# Designing a nanobody against a YbaB/EbfC nucleoid-associated protein

The starting design was a 121-residue nanobody (VHH) modelled against a YbaB/EbfC family nucleoid-associated protein from Gammaproteobacteria. All structures and outcomes here came from computer prediction, and none was confirmed by experiment.

Target sequence: MKNIGDMMGLMKQAQKMKKEMSRIKKEISKSIIIASDSNQIITISVNGDYQVKKVTVNDDALKNMSTKQIENVVEEAFSNTIKQVKDMTNEKMKNLSDMGVPKDFNLPM

Starting nanobody: QVQLVESGGGLVQAGGSLRLSCAASGFTLSNGYLWWYRQAPGKEREWVAAISGATDDTWYADSVKGRFTISRDNAKNTVYLQMNSLKPEDTAVYYCNVQEFLSGGSSKFYWGQGTQVTVSA

Here is the predicted structure of the unmutated complex.
Amino acid sequence: MKNIGDMMGLMKQAQKMKKEMSRIKKEISKSIIIASDSNQIITISVNGDYQVKKVTVNDDALKNMSTKQIENVVEEAFSNTIKQVKDMTNEKMKNLSDMGVPKDFNLPM
Amino acid sequence: QVQLVESGGGLVQAGGSLRLSCAASGFTLSNGYLWWYRQAPGKEREWVAAISGATDDTWYADSVKGRFTISRDNAKNTVYLQMNSLKPEDTAVYYCNVQEFLSGGSSKFYWGQGTQVTVSA
Repeated sequence: MKNIGDMMGLMKQAQKMKKEMSRIKKEISKSIIIASDSNQIITISVNGDYQVKKVTVNDDALKNMSTKQIENVVEEAFSNTIKQVKDMTNEKMKNLSDMGVPKDFNLPM
Repeated sequence: QVQLVESGGGLVQAGGSLRLSCAASGFTLSNGYLWWYRQAPGKEREWVAAISGATDDTWYADSVKGRFTISRDNAKNTVYLQMNSLKPEDTAVYYCNVQEFLSGGSSKFYWGQGTQVTVSA
């Protein structure tokens, strides 16, 4: 730090970045992701904070599945859901990069 | 190629109703999820409602629950949004969207051009 003016400038930029981080976190929390396994047997909806909002199942398909098949479908549905939340979060981090924040800056979540 | 054409927007008084339509081509509705989003001037785009192309599962944002109803007609390859008890805060451009699942668990989204809905006090 060279002087008080430089310190105040850095503090203002840190406050602006903190405000934009908070806005993006709110935007992520309000977003919803809907994903399923490849055959849409189990559908999971979550918000950007990984709070599960709804799980629905295809009853007819489920009745005819073994325990192992059900486990595989559940694993796929959750894996797809988690990946899509990550993809959405990364997309919203691109918006933060438009303000000069480095691309690899992780949102504290 | 996937094309989405919205229609049914317009000017309506508060308390009124509108029905939006989204005709899809180049995509079979049973293969994905269909969405309505909206964006008011100076605001971020936000989801409004979604429907499964394969089942009757629906999702609604809290701000529209009980007032809006999403539906589909697979024979016409068309998705609808029935909007009742409209409020001035519902004023926005409304976008139809198709969510297609990709291998590896990602999604691709296809957007329409939007239709303007204006609700006067």

Residues are numbered sequentially along each chain, without an antibody numbering scheme.

The binder's aromatic Y33, W35, W47 and W59 lay across the target's strands, among them covering I32, I34, T43, S45 and K54. In CDR3, F101 rested on target A35 and S36, while Q99, S106 and S107 hydrogen-bonded to the target helix bearing K83 and Q84. Framework E44 formed a salt bridge with target R23. Each trial edited the working design, meaning the best so far.

## Trial 1

Y33G+F101L+S107T was predicted to bind far worse. The variant had no reliable placement on the target. Binder Y33, in CDR1, had covered target I34 and hydrogen-bonded to T43. Losing this ring along with that of F101 plausibly removed too much contact surface.

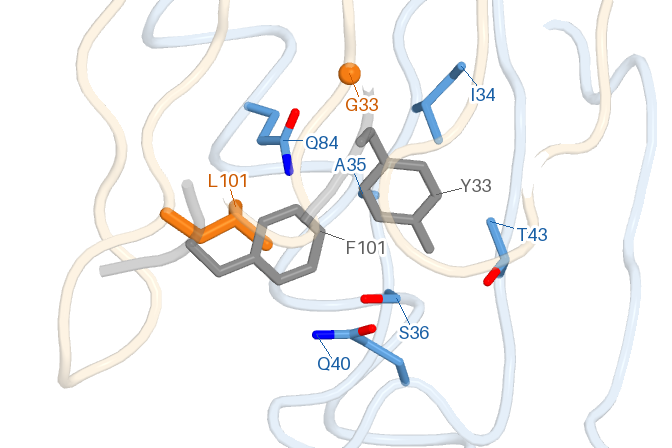
F101L and Y33G near target I34, A35, S36 and T43, with old side chains gray, new ones orange and target residues blue. Throughout, dashed lines are the polar contacts of just the one model drawn; only those that persist from model to model count as bonds in the text.

## Trial 2

With F101Y+S107R, predicted binding was greatly reduced. The new tyrosine hydrogen-bonded to target Q84 and the S36 backbone, and the arginine kept a bond to Q84. However, binder Y33 lost its packing on target I34, and W35 came away from I32 and I34. The polar gains apparently could not repay this hydrophobic loss.

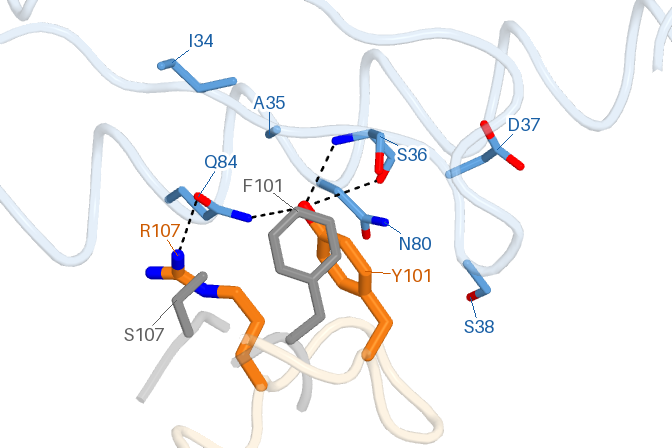
F101Y and S107R near target S36, S38, N80 and Q84.

## Trial 3

A50K+A54D+S106E was expected to be a much weaker binder. No dependable complex emerged. The CDR2 alanines had only grazed target I34 and Q40, and binder S106 had hydrogen-bonded to target K83. A long, charged lysine beside hydrophobic I34 is one possible cause.

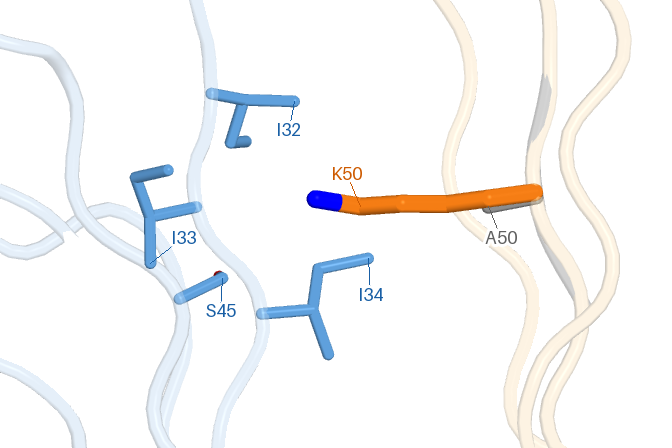
A50K overlaid on the working design's pose, near target I32, I33, I34 and S45.

## Trial 4

S30A+S106I+S107R was predicted to impair binding severely, and left the pose uncertain. Binder S30 had only brushed target Q40, but S106 and S107 had hydrogen-bonded to target K83 and Q84. Isoleucine's side chain cannot make such a bond, although the arginine may also have been responsible.

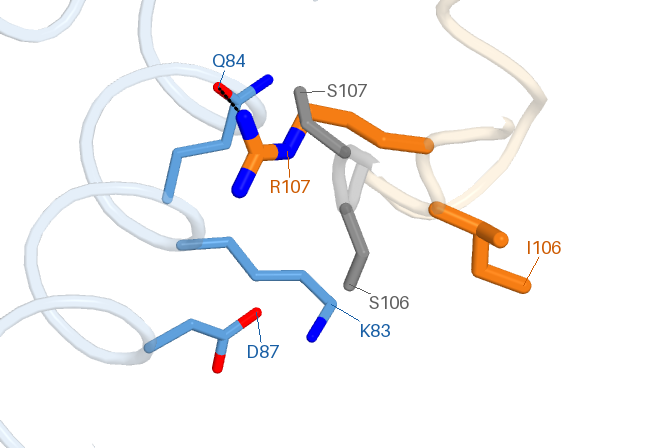
S107R and S106I near target K83, Q84 and D87.

## Trial 5

S107R alone was predicted to bind much worse. Arginine retained the serine's hydrogen bond to target Q84 and added packing against it. As in trial 2, binder W35 lost target I32 and I34, suggesting that accommodating the longer side chain disturbed the hydrophobic patch.

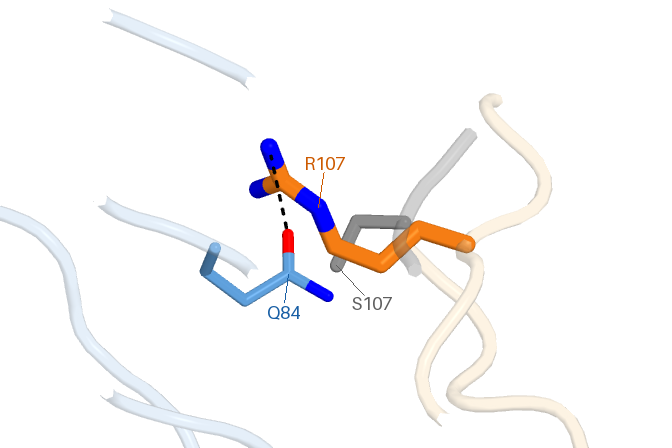
S107R beside target Q84.

## Trial 6

T58V left predicted binding essentially unchanged. This CDR2 residue bonded to target K54 through its backbone, which valine did equally well, so the threonine hydroxyl seemed dispensable. The edit was not kept.

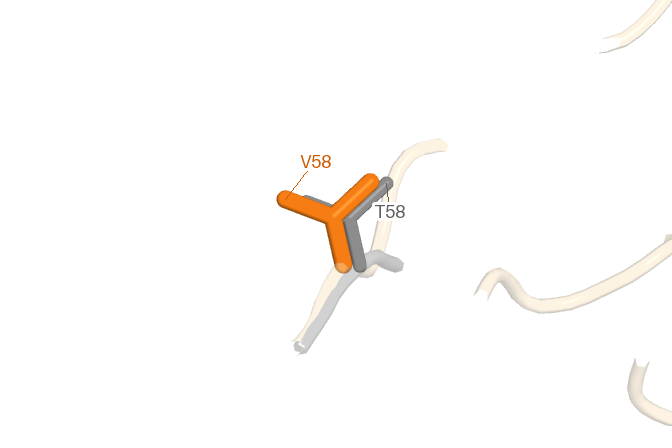
T58V, with no target residue close enough to be drawn.

## Trial 7

W59T was predicted to bind about as well as the working design. The CDR2 tryptophan had spanned target I34, T43, S45 and K54. Threonine instead met target I33, I34 and Q84 in a different pose, so the tie did not show that the original arrangement could spare the ring. The starting design remained the working design.

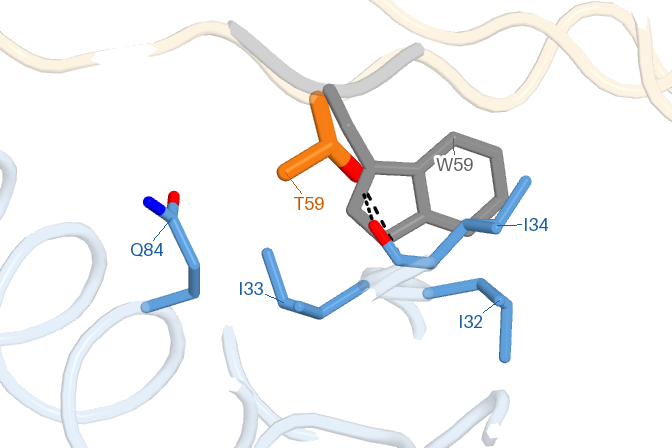
W59T near target I32, I33, I34 and Q84, with the old binder overlaid on the new pose.

## Trial 8

Y33F+F101Y+S107R was predicted to improve binding, and became the working design. Binder F33 gave up the hydrogen bond to target T43 but packed against I34, Q40 and T43. Binder Y101 took over the bonds from Q99 to target Q84 and the I34 backbone, while R107 leaned on Q84.

Only Y33F separated this variant from trial 2, so removing that hydroxyl made the difference in this background. Phenylalanine may have settled more easily against the strands, and this time binder W35 kept its contacts.

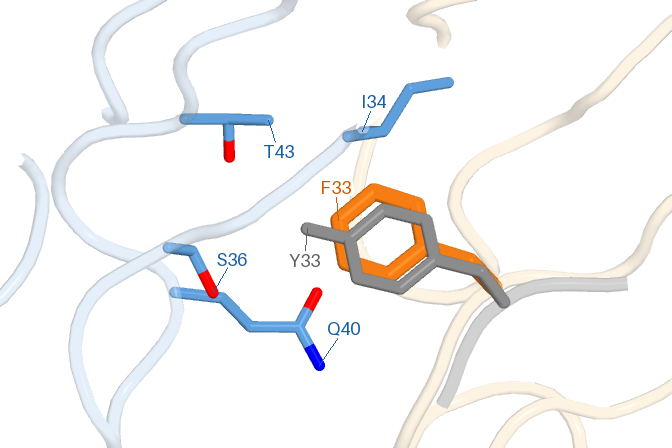
Y33F among target I34, S36, Q40 and T43.

## Trial 9

Predicted binding fell sharply with T58L+Y101F+G105D. The model found no convincing pose. Y101F removed the hydroxyl from a residue that had hydrogen-bonded to target I34 and Q84, and G105D replaced a flexible glycine whose backbone had bonded to Q84. Either could have unsettled CDR3, and a role for the bulkier L58 was not excluded.

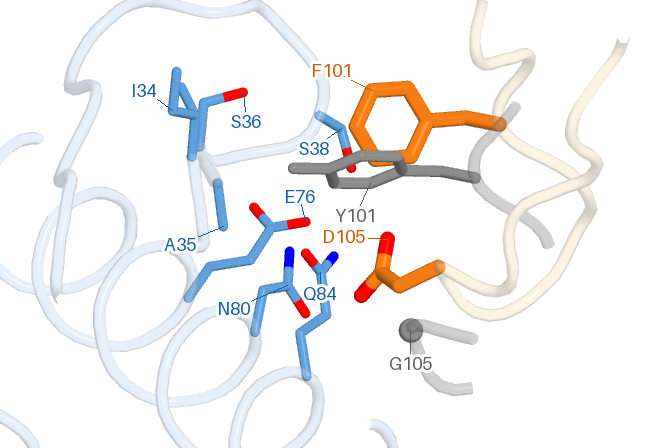
Y101F and G105D overlaid on the working design's pose, near target I34, N80 and Q84.

## Trial 10

G104K+G105E was expected to be a far weaker binder. The lysine and glutamate came near oppositely charged target E76 and K83 but made only glancing contact. The pose shifted, and the bonds from binder position 105 to target Q84 and from Y101 to target I34 disappeared. The loop may have needed the flexibility of glycine.

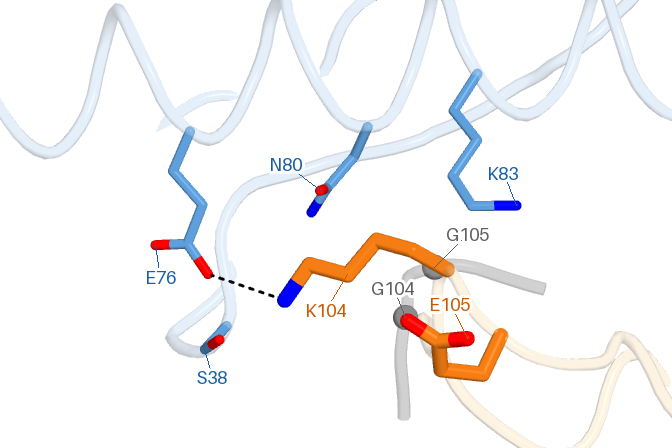
G104K and G105E near target S38, E76, N80 and K83.

## Trial 11

R107D was predicted to bind far worse. Arginine had lain against target Q84, whereas the aspartate variant could not be placed with confidence. A short, acidic side chain was presumably a poor substitute against this helix.

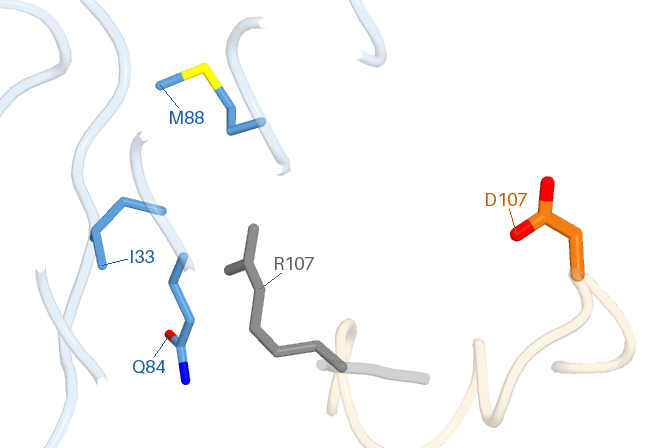
R107D overlaid on the working design's pose, near target I33, Q84 and M88.

## Trial 12

E100Q improved predicted binding and was carried forward. Neither residue at this CDR3 position touched the target consistently. Elsewhere, binder S30 gained a backbone bond to target Q40, F33 reached target S36, and Y101 packed on target I34. Removing the charge may have helped the neighbouring loops settle.

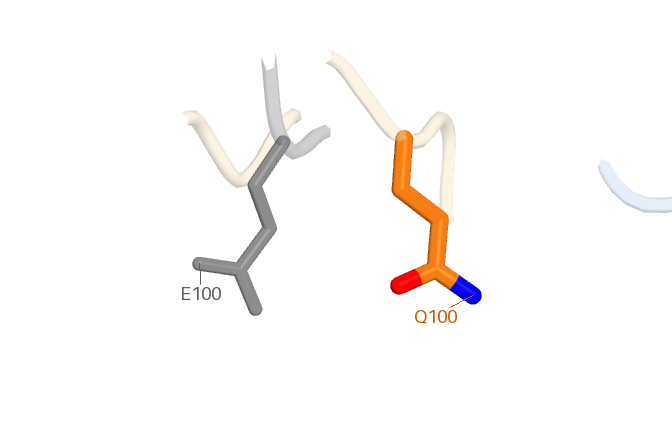
E100Q, with no target residue within drawing range.

## Trial 13

S52F+S103N was predicted to impair binding heavily. It yielded no trustworthy pose. Binder S52 in CDR2 had hydrogen-bonded to target Q40, while S103 had only skimmed target S38 and E76. Phenylalanine could not keep that side-chain bond and may have crowded the site.

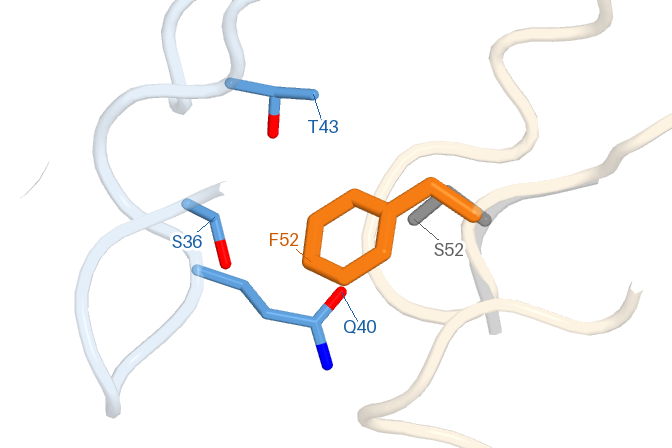
S52F overlaid on the working design's pose, near target S36, Q40 and T43.

## Trial 14

For W59S+G105F, predicted binding was greatly reduced, with no settled pose. Serine could not match the reach of binder W59 from target I32 to K54, and phenylalanine added bulk near target N80 and K83. Since W59T had tied earlier, the lost tryptophan could not simply take the blame.

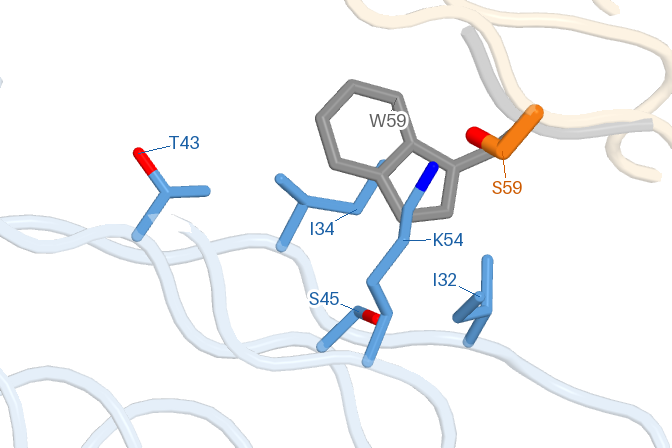
W59S overlaid on the working design's pose, near target I32, I34, T43, S45 and K54.

## Trial 15

D57G+G105S+R107Q was predicted to bind much worse. Glutamine preserved the arginine's contacts with target Q84, and serine packed on target K83. However, D57G removed CDR2's hydrogen bond to target T56, and binder Y101 lost its packing on target I34, N80 and Q84. Either loss could have outweighed the serine's new contact.

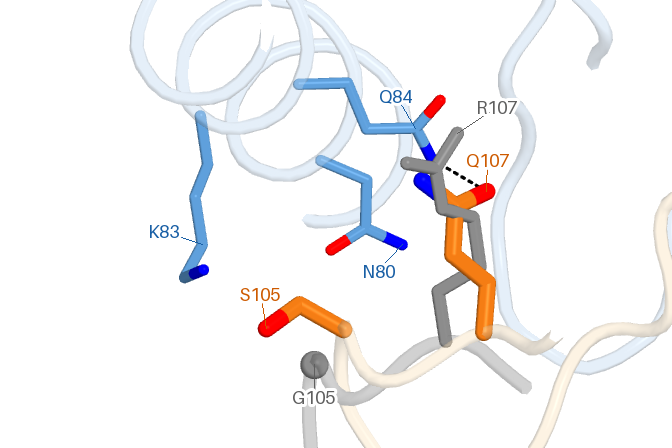
R107Q and G105S near target N80, K83 and Q84.

## Trial 16

T55L+F109D was expected to be a stronger binder, and both edits were kept. The CDR2 leucine came just within reach of target T56 and N58, while binder position 109 had no steady contact before or after. These contacts did not explain the gain.

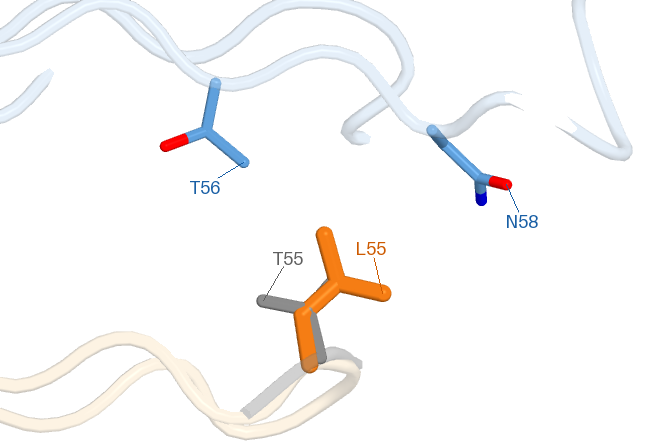
T55L near target T56 and N58.

## The final design

The best design overall carried Y33F+T55L+E100Q+F101Y+S107R+F109D. It was predicted to bind far better than the start, with a confidently modelled interface.

Final nanobody: QVQLVESGGGLVQAGGSLRLSCAASGFTLSNGFLWWYRQAPGKEREWVAAISGALDDTWYADSVKGRFTISRDNAKNTVYLQMNSLKPEDTAVYYCNVQQYLSGGSRKDYWGQGTQVTVSA

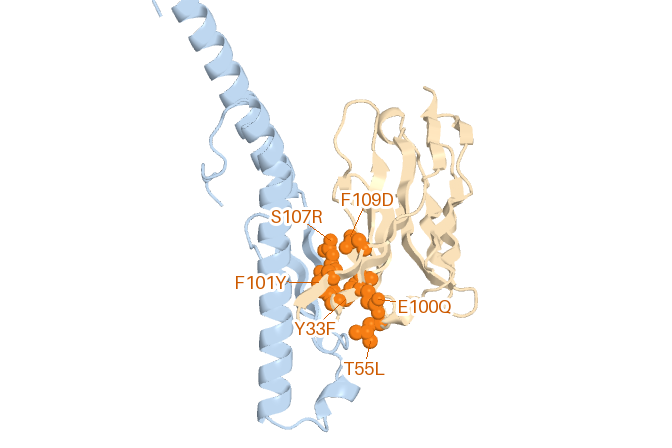
The whole final complex, with the target pale blue, the binder pale orange and side chains that differ from the start as orange spheres.

## What this target wants from a binder

The predictions favored aromatic cover over target I32, I34 and the adjoining strand, supplied by binder F33, W35, W47 and W59. In CDR3 they favored Y101 linking target I34 to Q84, with R107 lying along Q84. That pair helped only in the company of F33, and neutral glutamine at binder position 100 improved the prediction further. Polar contacts surrounded this core, from binder E44 to target R23, D57 to target K54 and T56, and the CDR1 backbone to target Q40.

The predictions disfavored aspartate at binder position 107 and changes that pulled W35 off the target's isoleucines. Variants that replaced binder G105, enlarged A50 or S52, or put glycine at 33 or 57 also fared poorly, though always with other edits present.